# A minibinder against tetratricopeptide repeat protein 1

The target is tetratricopeptide repeat protein 1 from Neoptera.

Target sequence: MINRKKSAIDDCSKAIELNKLYVKVYLRRAKLYEDTEKLDESLEDYKKILEMDPANKEAREAQIRLPPKIAERNEKMKNEMLGKLKDLGNMFLKPFGLSTQNFEMNQDPNSGGYSINFKQNPNEPSL

Starting binder: SKKFIEKKVKKAEKKVKELKSKIDKLIEHMSKSGGGPSKKDIKELLRLMLIYAINEEILEKMKKLAKKEEPSKKDEYEAKLLFDILISLVN

The predicted pose of the binder on its target:
């Protein structure tokens, strides 16, 4: 099933190379990209469709549907990644009798950057 | 052509090497302390070693993404997110 969709994507891409204004092929590939969770690539194909056919209903609906899905995917990925890194940090700290609770891991609201520092709470365990 | 992910991996490797050098220098400083290592130095060493352990894992994940023959836009986003975390932790 997935191999057939990947092969169909490849066929669409070849057809687009031969005729870059072939709206129906872009529409086919955009649907295949979405079905295979390549949301960013799908959105780009729908954007291309709107350049050629601004009244295309499916492409206009995709411009509303896909950006929130991509944002949600990205936020979920970030949260899962940070959770896995916290788990690794706890595993590293365990032989020392510590956990990430003994540290502040903060995201700077201005820069978006992360830092790790010892907590300065007087009741925190010390090394 | 140069891939976005490969460029980020090379930059991340450099930063991890710099962090390792900083750790080595702190260890050398602590070994020369006549009264033994200070509590402050021990805490800083542990902090840097924690960051190093995290950044080594980040670098390995980035290297796996760089090995993909046709990385998706999702893969590029993931690599950039990993890189940004790594860089912010060492700065």
């Amino acid at each position: 099933m997935i191999n057939r969709k990947k092969s169909a994507i490849d066929d669409c891409s070849k057809a687009i190379e031969l005729n870059k204004l072939y709206v129906k092929v872009y529409l086919r590939r955009a649907k295949l990209y979405e079905d295979t969770e390549k949301l960013d690539e799908s959105l780009e194909d729908y954007k291309k469709i709107l350049e050629m056919d601004p009244a295309n209903k499916e492409a206009r609906e995709a411009q509303i549907r896909l950006p929130p899905k991509i944002a949600e995917r990205n936020e979920k990925m970030k949260n899962e990644m940070l959770g896995k890194l916290k788990d690794l940090g706890n595993m590293f700290l365990k032989p020392f009798g510590l956990s990430t609770q003994n540290f502040e891991m903060n995201q700077d609201p201005n820069s978006g950057g992360y830092s790790i520092n010892f907590k300065q709470n007087p009741n925190e365990p010390s090394l | 052509s140069k891939k976005f992910i490969e460029k980020k991996v090379k930059k991340a490797e450099k930063k991890v090497k710099e962090l390792k050098s900083k750790i080595d220098k702190l260890i050398e400083h602590m070994s020369k302390s006549g009264g033994g290592p200070s509590k402050k130095d021990i805490k800083e060493l542990l902090r840097l070693m924690l960051i190093y352990a995290i950044n080594e894992e980040i670098l390995e994940k980035m290297k796996k993404l760089a090995k993909k023959e046709e990385p998706s836009k999702k893969d590029e986003y993931e690599a950039k997110l990993l890189f940004d975390i790594l860089i912010s932790l060492v700065n």

The structures and binding effects described here are computed predictions, not measurements.

## Helices 2 and 3 along the hydrophobic face

The first candidate changes K to E at position 43, L to H at 81 and L to F at 89. The original side chains meet target F118 and L127, K78 and M81, and Y114 through I116, respectively. Predicted binding is far weaker, and no reliable complex emerges. Polar groups against greasy surfaces may be responsible, though the changes cannot be separated. The starting binder remains the working design, on which each candidate is built until one outranks it.

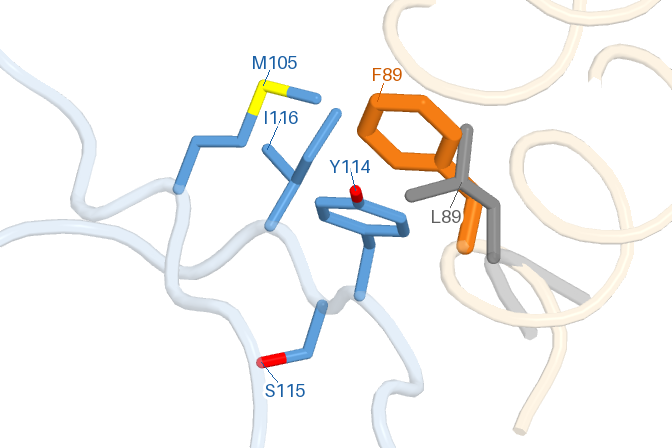
L to F at binder position 89, overlaid on the earlier pose by target M105 and Y114 through I116, with the old side chain gray, the new orange and the target blue. The close-ups each come from a single predicted structure, whose polar contacts are dashed; some don't hold up in repeat predictions, and the text doesn't count them.

Next come K to N at position 39, L to Y at 46 and S to W at 88. Binder K39 grazes the target's tail, L46 nestles among target F92, L93, F96, F118 and L127, and S88 hydrogen-bonds to the backbone of target Y114. This candidate ranks worse. Tyrosine reaches only target F96 and L98, and tryptophan touches Y114 without the hydrogen bond, so both larger residues probably fit less well.

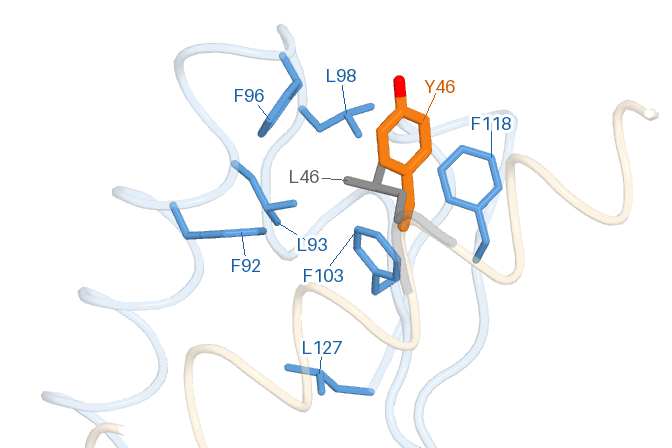
L to Y at binder position 46, with target F92, L93, F96 and L98.

Another candidate combines R to Q at position 47, M to F at 49 and S to E at 88. The arginine and serine bond to the target backbone at I116 and Y114, while the methionine leans on target F92. The set is expected to reduce affinity. Binder Q47 and F49 preserve their predecessors' contacts, which casts suspicion on E88: its hydrogen bond is gone, and neighbouring L89 loses target Y114 and S115.

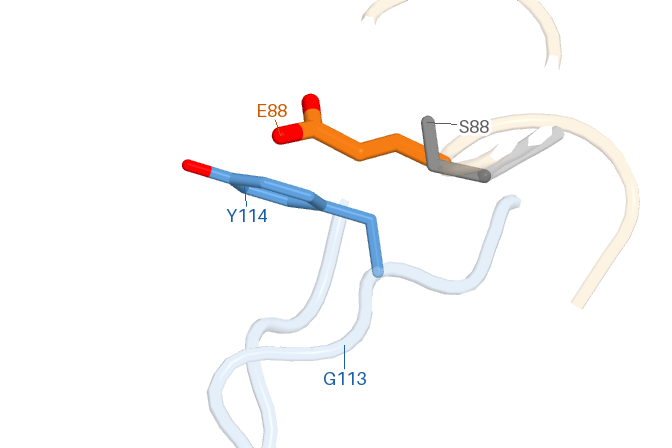
S to E at binder position 88, beside target G113 and Y114.

Binder L50 sits against target G89, F92, L93 and F103, binder I54 against L85, and binder K74 against R73 and M77. Changing L to Y at position 50, I to W at 54 and K to I at 74 is predicted to diminish binding sharply. The binder cannot be placed with confidence; plausibly, two large rings overcrowd the seam between helix 2 and the target.

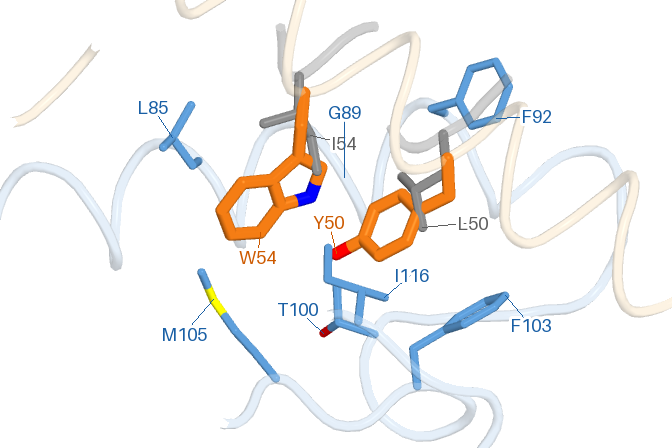
L to Y at binder position 50 and I to W at 54, with target L85, G89, F92 and F103.

The same seam receives L to A at position 50, I to V at 54 and I to Y at 58. The leucine faces the patch around target F92, and both isoleucines touch target L85. This ranks far worse. The binder shifts, leaving its A50 against target I116 and its Y58 without a steady partner. Removing bulk from the centre may let the helix slip.

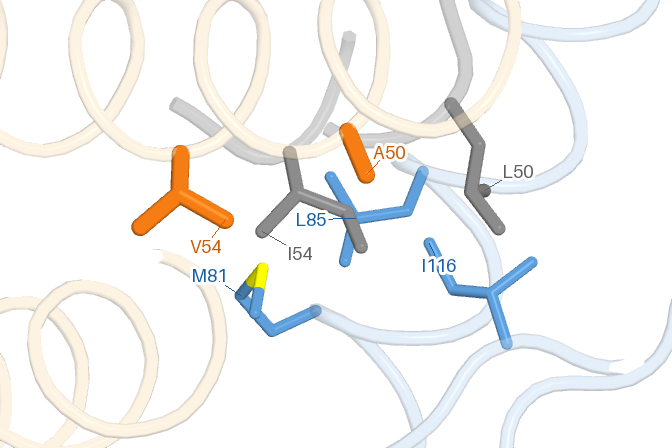
L to A at binder position 50 and I to V at 54, with the old binder overlaid on the new pose near target M81, L85 and I116.

The next changes are L to V at position 46, Y to S at 77 and L to M at 82, where the originals touch the target's F92 cluster, N74 and M77, and M81, respectively. Predicted binding is weaker. Valine retains only target F96 and F118, serine hardly reaches the target, and methionine keeps M81. The two shortened side chains are the likelier cause.

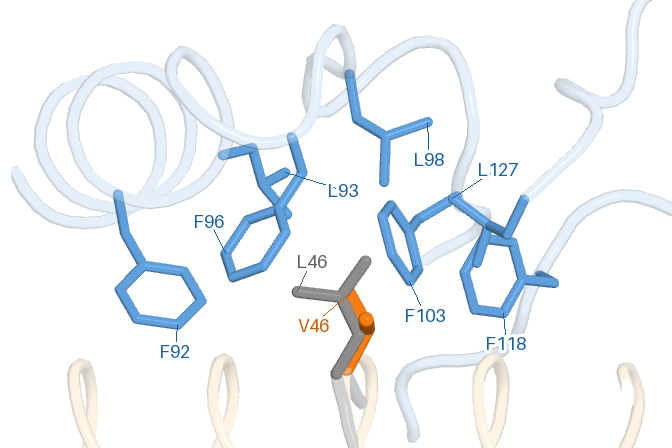
L to V at binder position 46, with target F92, L93, F96 and F118.

Binder A53 touches target F92, binder S72 skims E41, and binder L81 rests on K78 and M81. With A to H at position 53, S to L at 72 and L to P at 81, predicted binding is far weaker. There is no trustworthy pose to inspect, but proline inside helix 3 is a natural suspect because it interrupts helical hydrogen bonding.

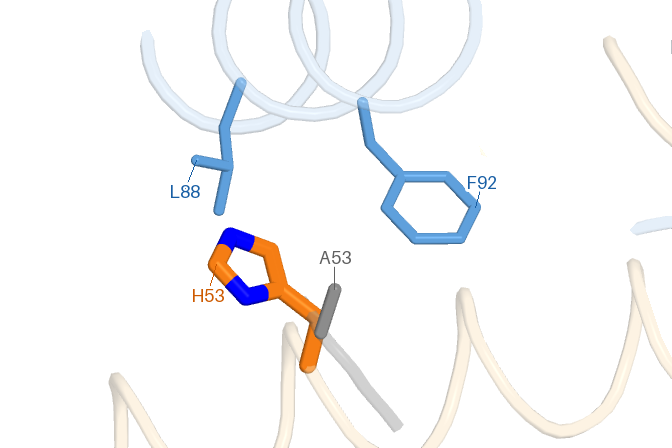
A to H at binder position 53, overlaid on the earlier pose beside target L88 and F92.

## The target's strands and aromatic cluster

Changing K to I at position 43, R to Q at 47 and S to F at 88 involves contacts with target F118 and L127 and the backbone bonds to I116 and Y114. The candidate ranks worse. Isoleucine keeps F118, and glutamine keeps its bond. Phenylalanine reaches target M105 but gives up the bond to Y114, and binder L89 again loses strand contacts, apparently a poor exchange.

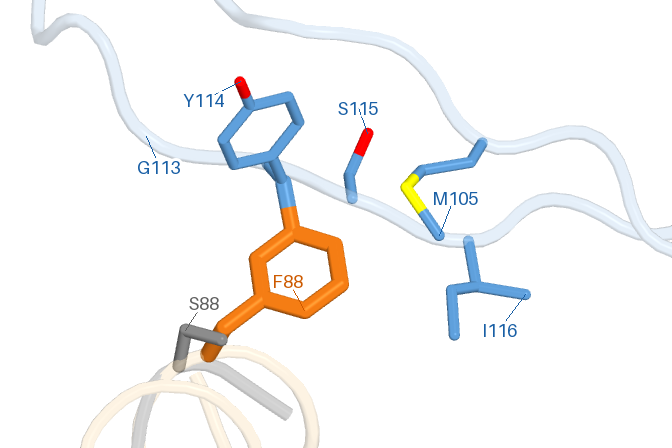
S to F at binder position 88, with target M105, G113 and Y114.

Now come L to M at both positions 46 and 50, within the target's F92 cluster, and Y to H at 77, against target N74 and M77. Together they are predicted to diminish binding. Binder M50 adds target I116 and F118, but binder M46 loses F92 and L93, and H77 only brushes target N74. The wider reach at 50 seemingly cannot repay those losses.

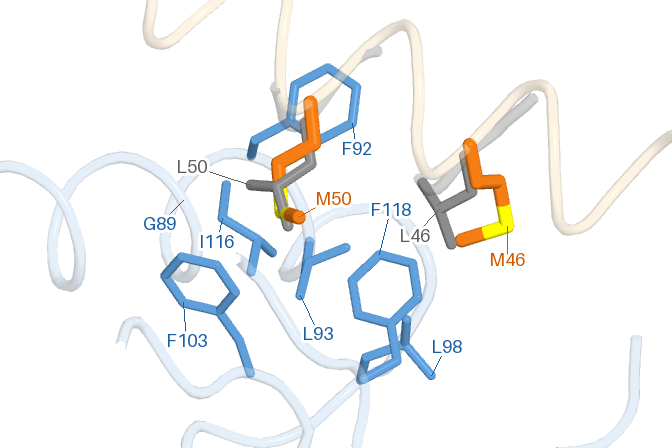
L to M at binder positions 46 and 50, with target F92, L93, F103 and F118.

The following candidate has K to V at position 43, Y to F at 77 and S to L at 88, replacing residues that meet target F118 and L127, N74 and M77, and G113 and Y114. Predicted binding is weaker. Valine holds F118 and phenylalanine keeps both partners. Leucine adds target M105 but cannot make serine's hydrogen bond, and binder I85 and L89 both leave Y114, suggesting a disturbed fit along the strand.

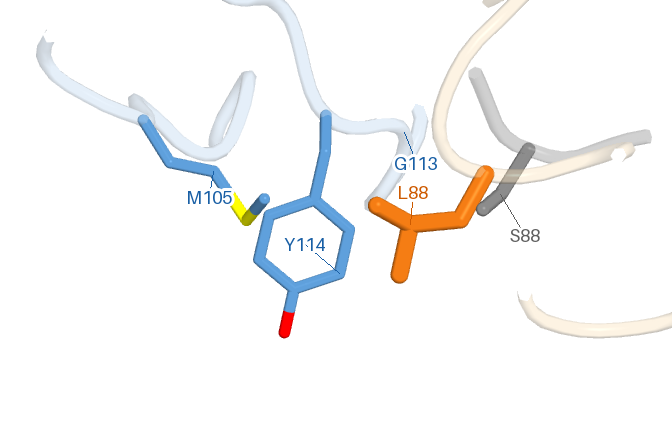
S to L at binder position 88, with target M105, G113 and Y114.

Then come K to N at position 39, A to Q at 53 and L to F at 89, where the originals skim the target's tail, touch F92 and lie along Y114 through I116. Predicted binding is essentially unchanged, and the working design stays. Glutamine keeps F92, while phenylalanine meets target M105 and I116. Binder S88 trades its side-chain bond to Y114 for one between backbones, and binder K73 gains a salt bridge to target E44, so gains and losses may cancel.

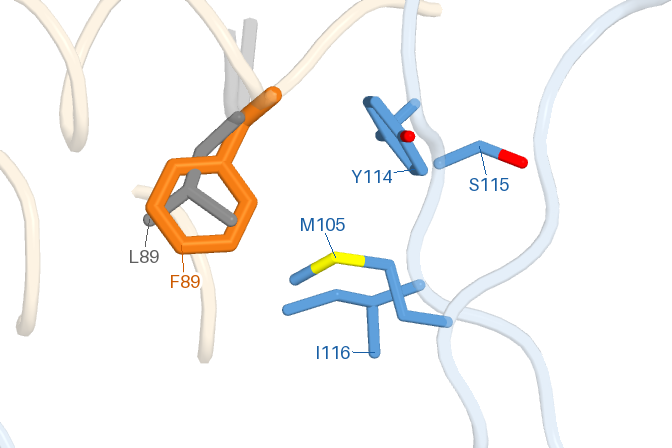
L to F at binder position 89, with target M105, Y114, S115 and I116.

Binder L46 occupies the aromatic cluster, R47 bonds to target I116, and I85 touches target Y114. Changing L to W at position 46, R to Q at 47 and I to M at 85 is expected to reduce affinity greatly. Methionine gains neighbours and tryptophan retains target F92, L93 and F96, but binder positions 43 and 46 lose F118, and Q47 disengages. Since glutamine keeps its bond in earlier candidates, the bulky tryptophan may be levering helix 2 off the strand.

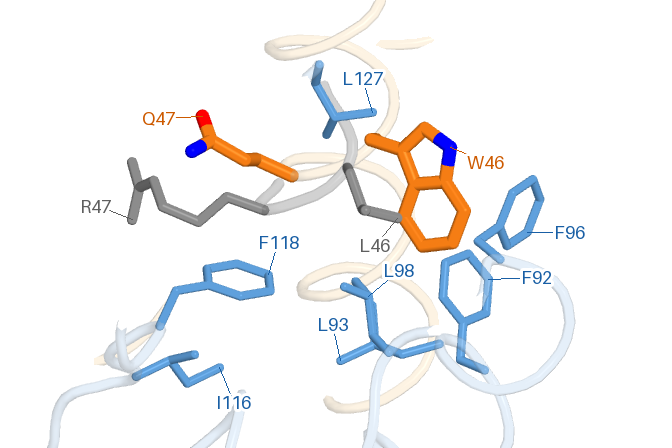
L to W at binder position 46 and R to Q at 47, with target F92, F96, I116 and F118.

Next are I to W at position 42, L to I at 50 and I to A at 58, whose original residues graze target L127, cover the G89 patch and touch L85. The candidate ranks worse. Binder W42 and A58 make no lasting contact, while I50 gains target F118 but loses G89 and F103. Branching close to the backbone may suit this site poorly, and the lost L85 contact could add to the cost.

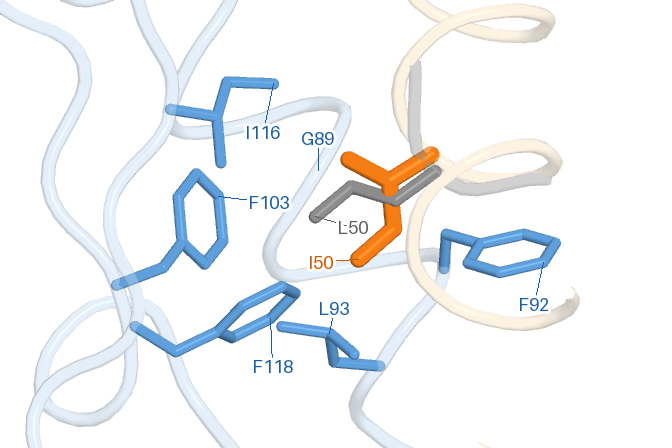
L to I at binder position 50, with target G89, F92, F103 and F118.

## The flank of helix 2 and the adjoining loop

A further candidate carries A to R at position 53, S to D at 72 and L to M at 82. The old residues touch target F92, skim E41 and rest on M81, respectively. The combination is predicted to boost binding and becomes the working design. Arginine spans target L88 and F92, aspartate forms a salt bridge with target K38 despite the nearby negative E41, and methionine keeps M81. The longer reach and new charge pair are plausible contributors, though neither is tested alone.

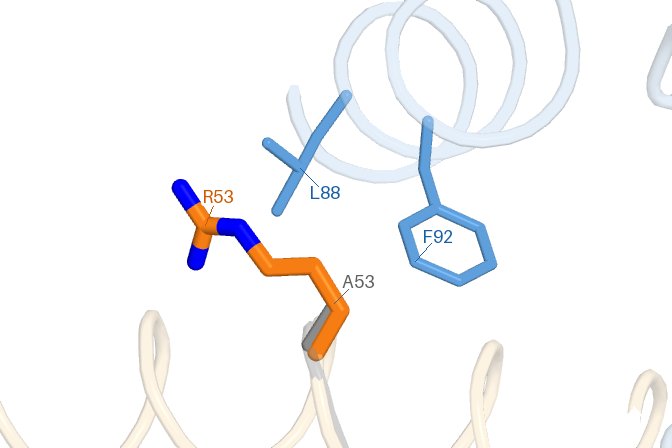
A to R at binder position 53, beside target L88 and F92.

On that background come K to I at position 43, M to K at 49 and I to Q at 54, replacing residues against target F118, F92 and L85. Predicted binding is stronger, and all three changes join the working design. Isoleucine adds target F103, lysine still lies against F92, and glutamine hydrogen-bonds to the backbone of L85 while staying against that residue. Binder K61 also reaches target M81. The added nonpolar contacts and hydrogen bond may share the credit.

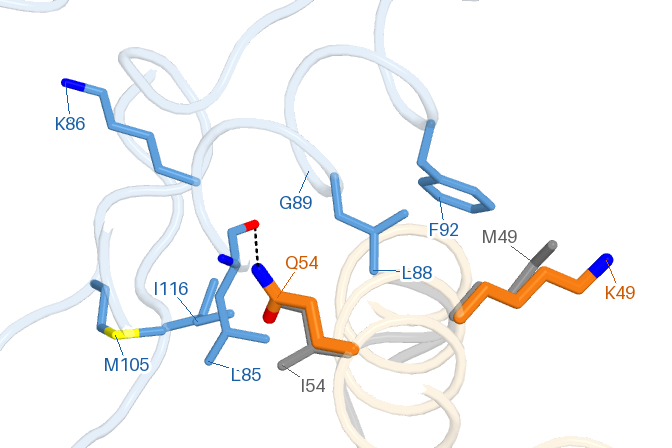
I to Q at binder position 54 and M to K at 49, with target L85, G89 and F92.

The next candidate changes D to S at position 72, K to Y at 73 and L to Q at 89. The aspartate pairs with target K38, the lysine meets D40 and E41, and the leucine covers M105 and Y114 through I116. It ranks worse than the working design. Tyrosine keeps lysine's contacts and adds target E44, but salt bridges to target K38 and K6 vanish, and glutamine scarcely meets the strands. Either loss could explain the decline.

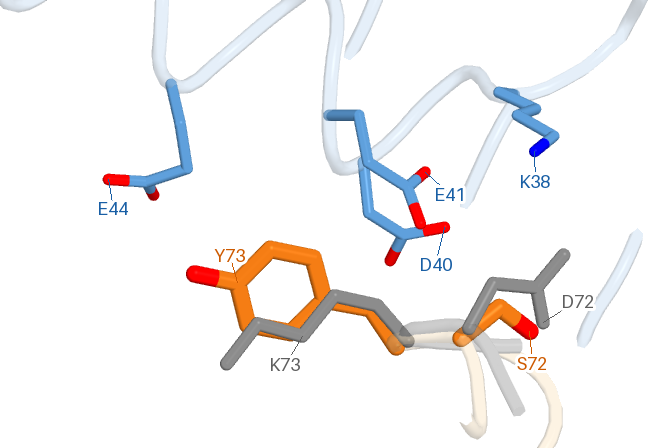
K to Y at binder position 73 and D to S at 72, with target K38, D40, E41 and E44.

## The central leucines and helix 3

Binder L50 now contacts target G89, F92, F103 and I116, while binder K74 and E78 both touch M77. Changing L to V at position 50, K to Q at 74 and E to K at 78 is expected to reduce affinity. Glutamine gains a hydrogen bond to target R73 and lysine keeps M77, but valine reaches only target F92 and L93, probably underfilling the site.

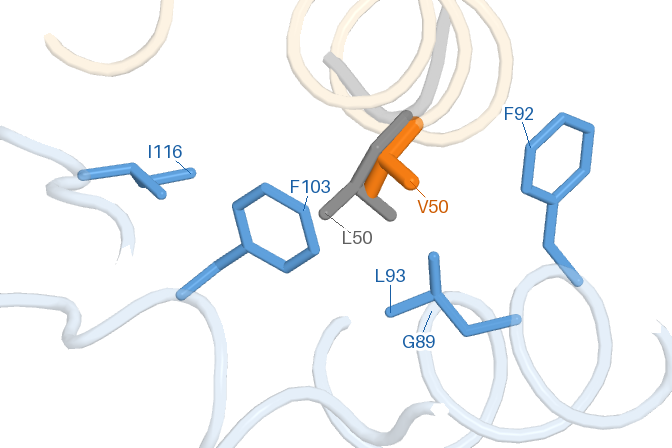
L to V at binder position 50, with target G89, F92, F103 and I116.

Another set is L to I at position 46, Y to F at 77 and S to D at 88, where the originals engage the target's aromatic cluster, N74 and M77, and the Y114 backbone. Predicted binding is weaker. Phenylalanine preserves its contacts, but isoleucine exchanges target F92 and L93 for L98, and the bond to Y114 disappears. Altered branching and aspartate's lack of a side-chain hydrogen-bond donor may both matter.

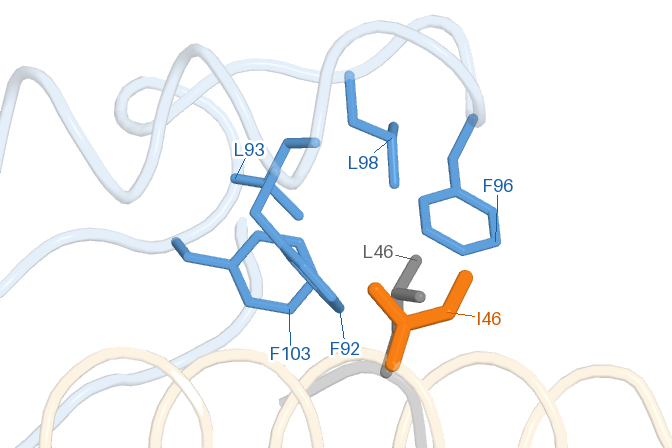
L to I at binder position 46, with target F92, L93, F96 and L98.

## The whole interface

The best design carries K to I at position 43, M to K at 49, A to R at 53, I to Q at 54, S to D at 72 and L to M at 82. It ranks far better than the start, with a confidently predicted interface.

Final binder: SKKFIEKKVKKAEKKVKELKSKIDKLIEHMSKSGGGPSKKDIIELLRLKLIYRQNEEILEKMKKLAKKEEPDKKDEYEAKLMFDILISLVN

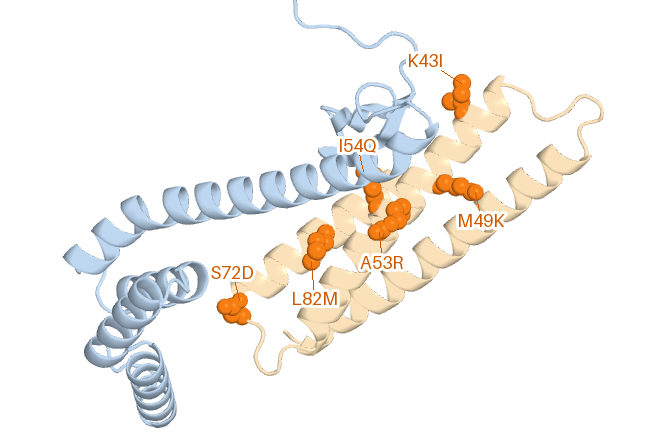
The final complex, with the target pale blue, the binder pale orange and side chains that differ from the start as orange spheres.

Because the changes come in groups, preferences at single positions are inferences. The predictions favor leucines at binder positions 46 and 50 against the target's cluster of F92, L93, F96 and F103. On helix 3, they favor an aromatic ring at 77 over target N74 and M77, serine at 88 bonding to the Y114 backbone, and hydrophobic residues at 81 and 89.

Around that core, they favor isoleucine at binder position 43, long side chains at 49 and 53 beside target F92 and L88, glutamine at 54 bonding to target L85, and an acid at 72 facing target K38. They disfavor resizing or rebranching the central leucines, replacing the serine at 88, and putting proline into helix 3.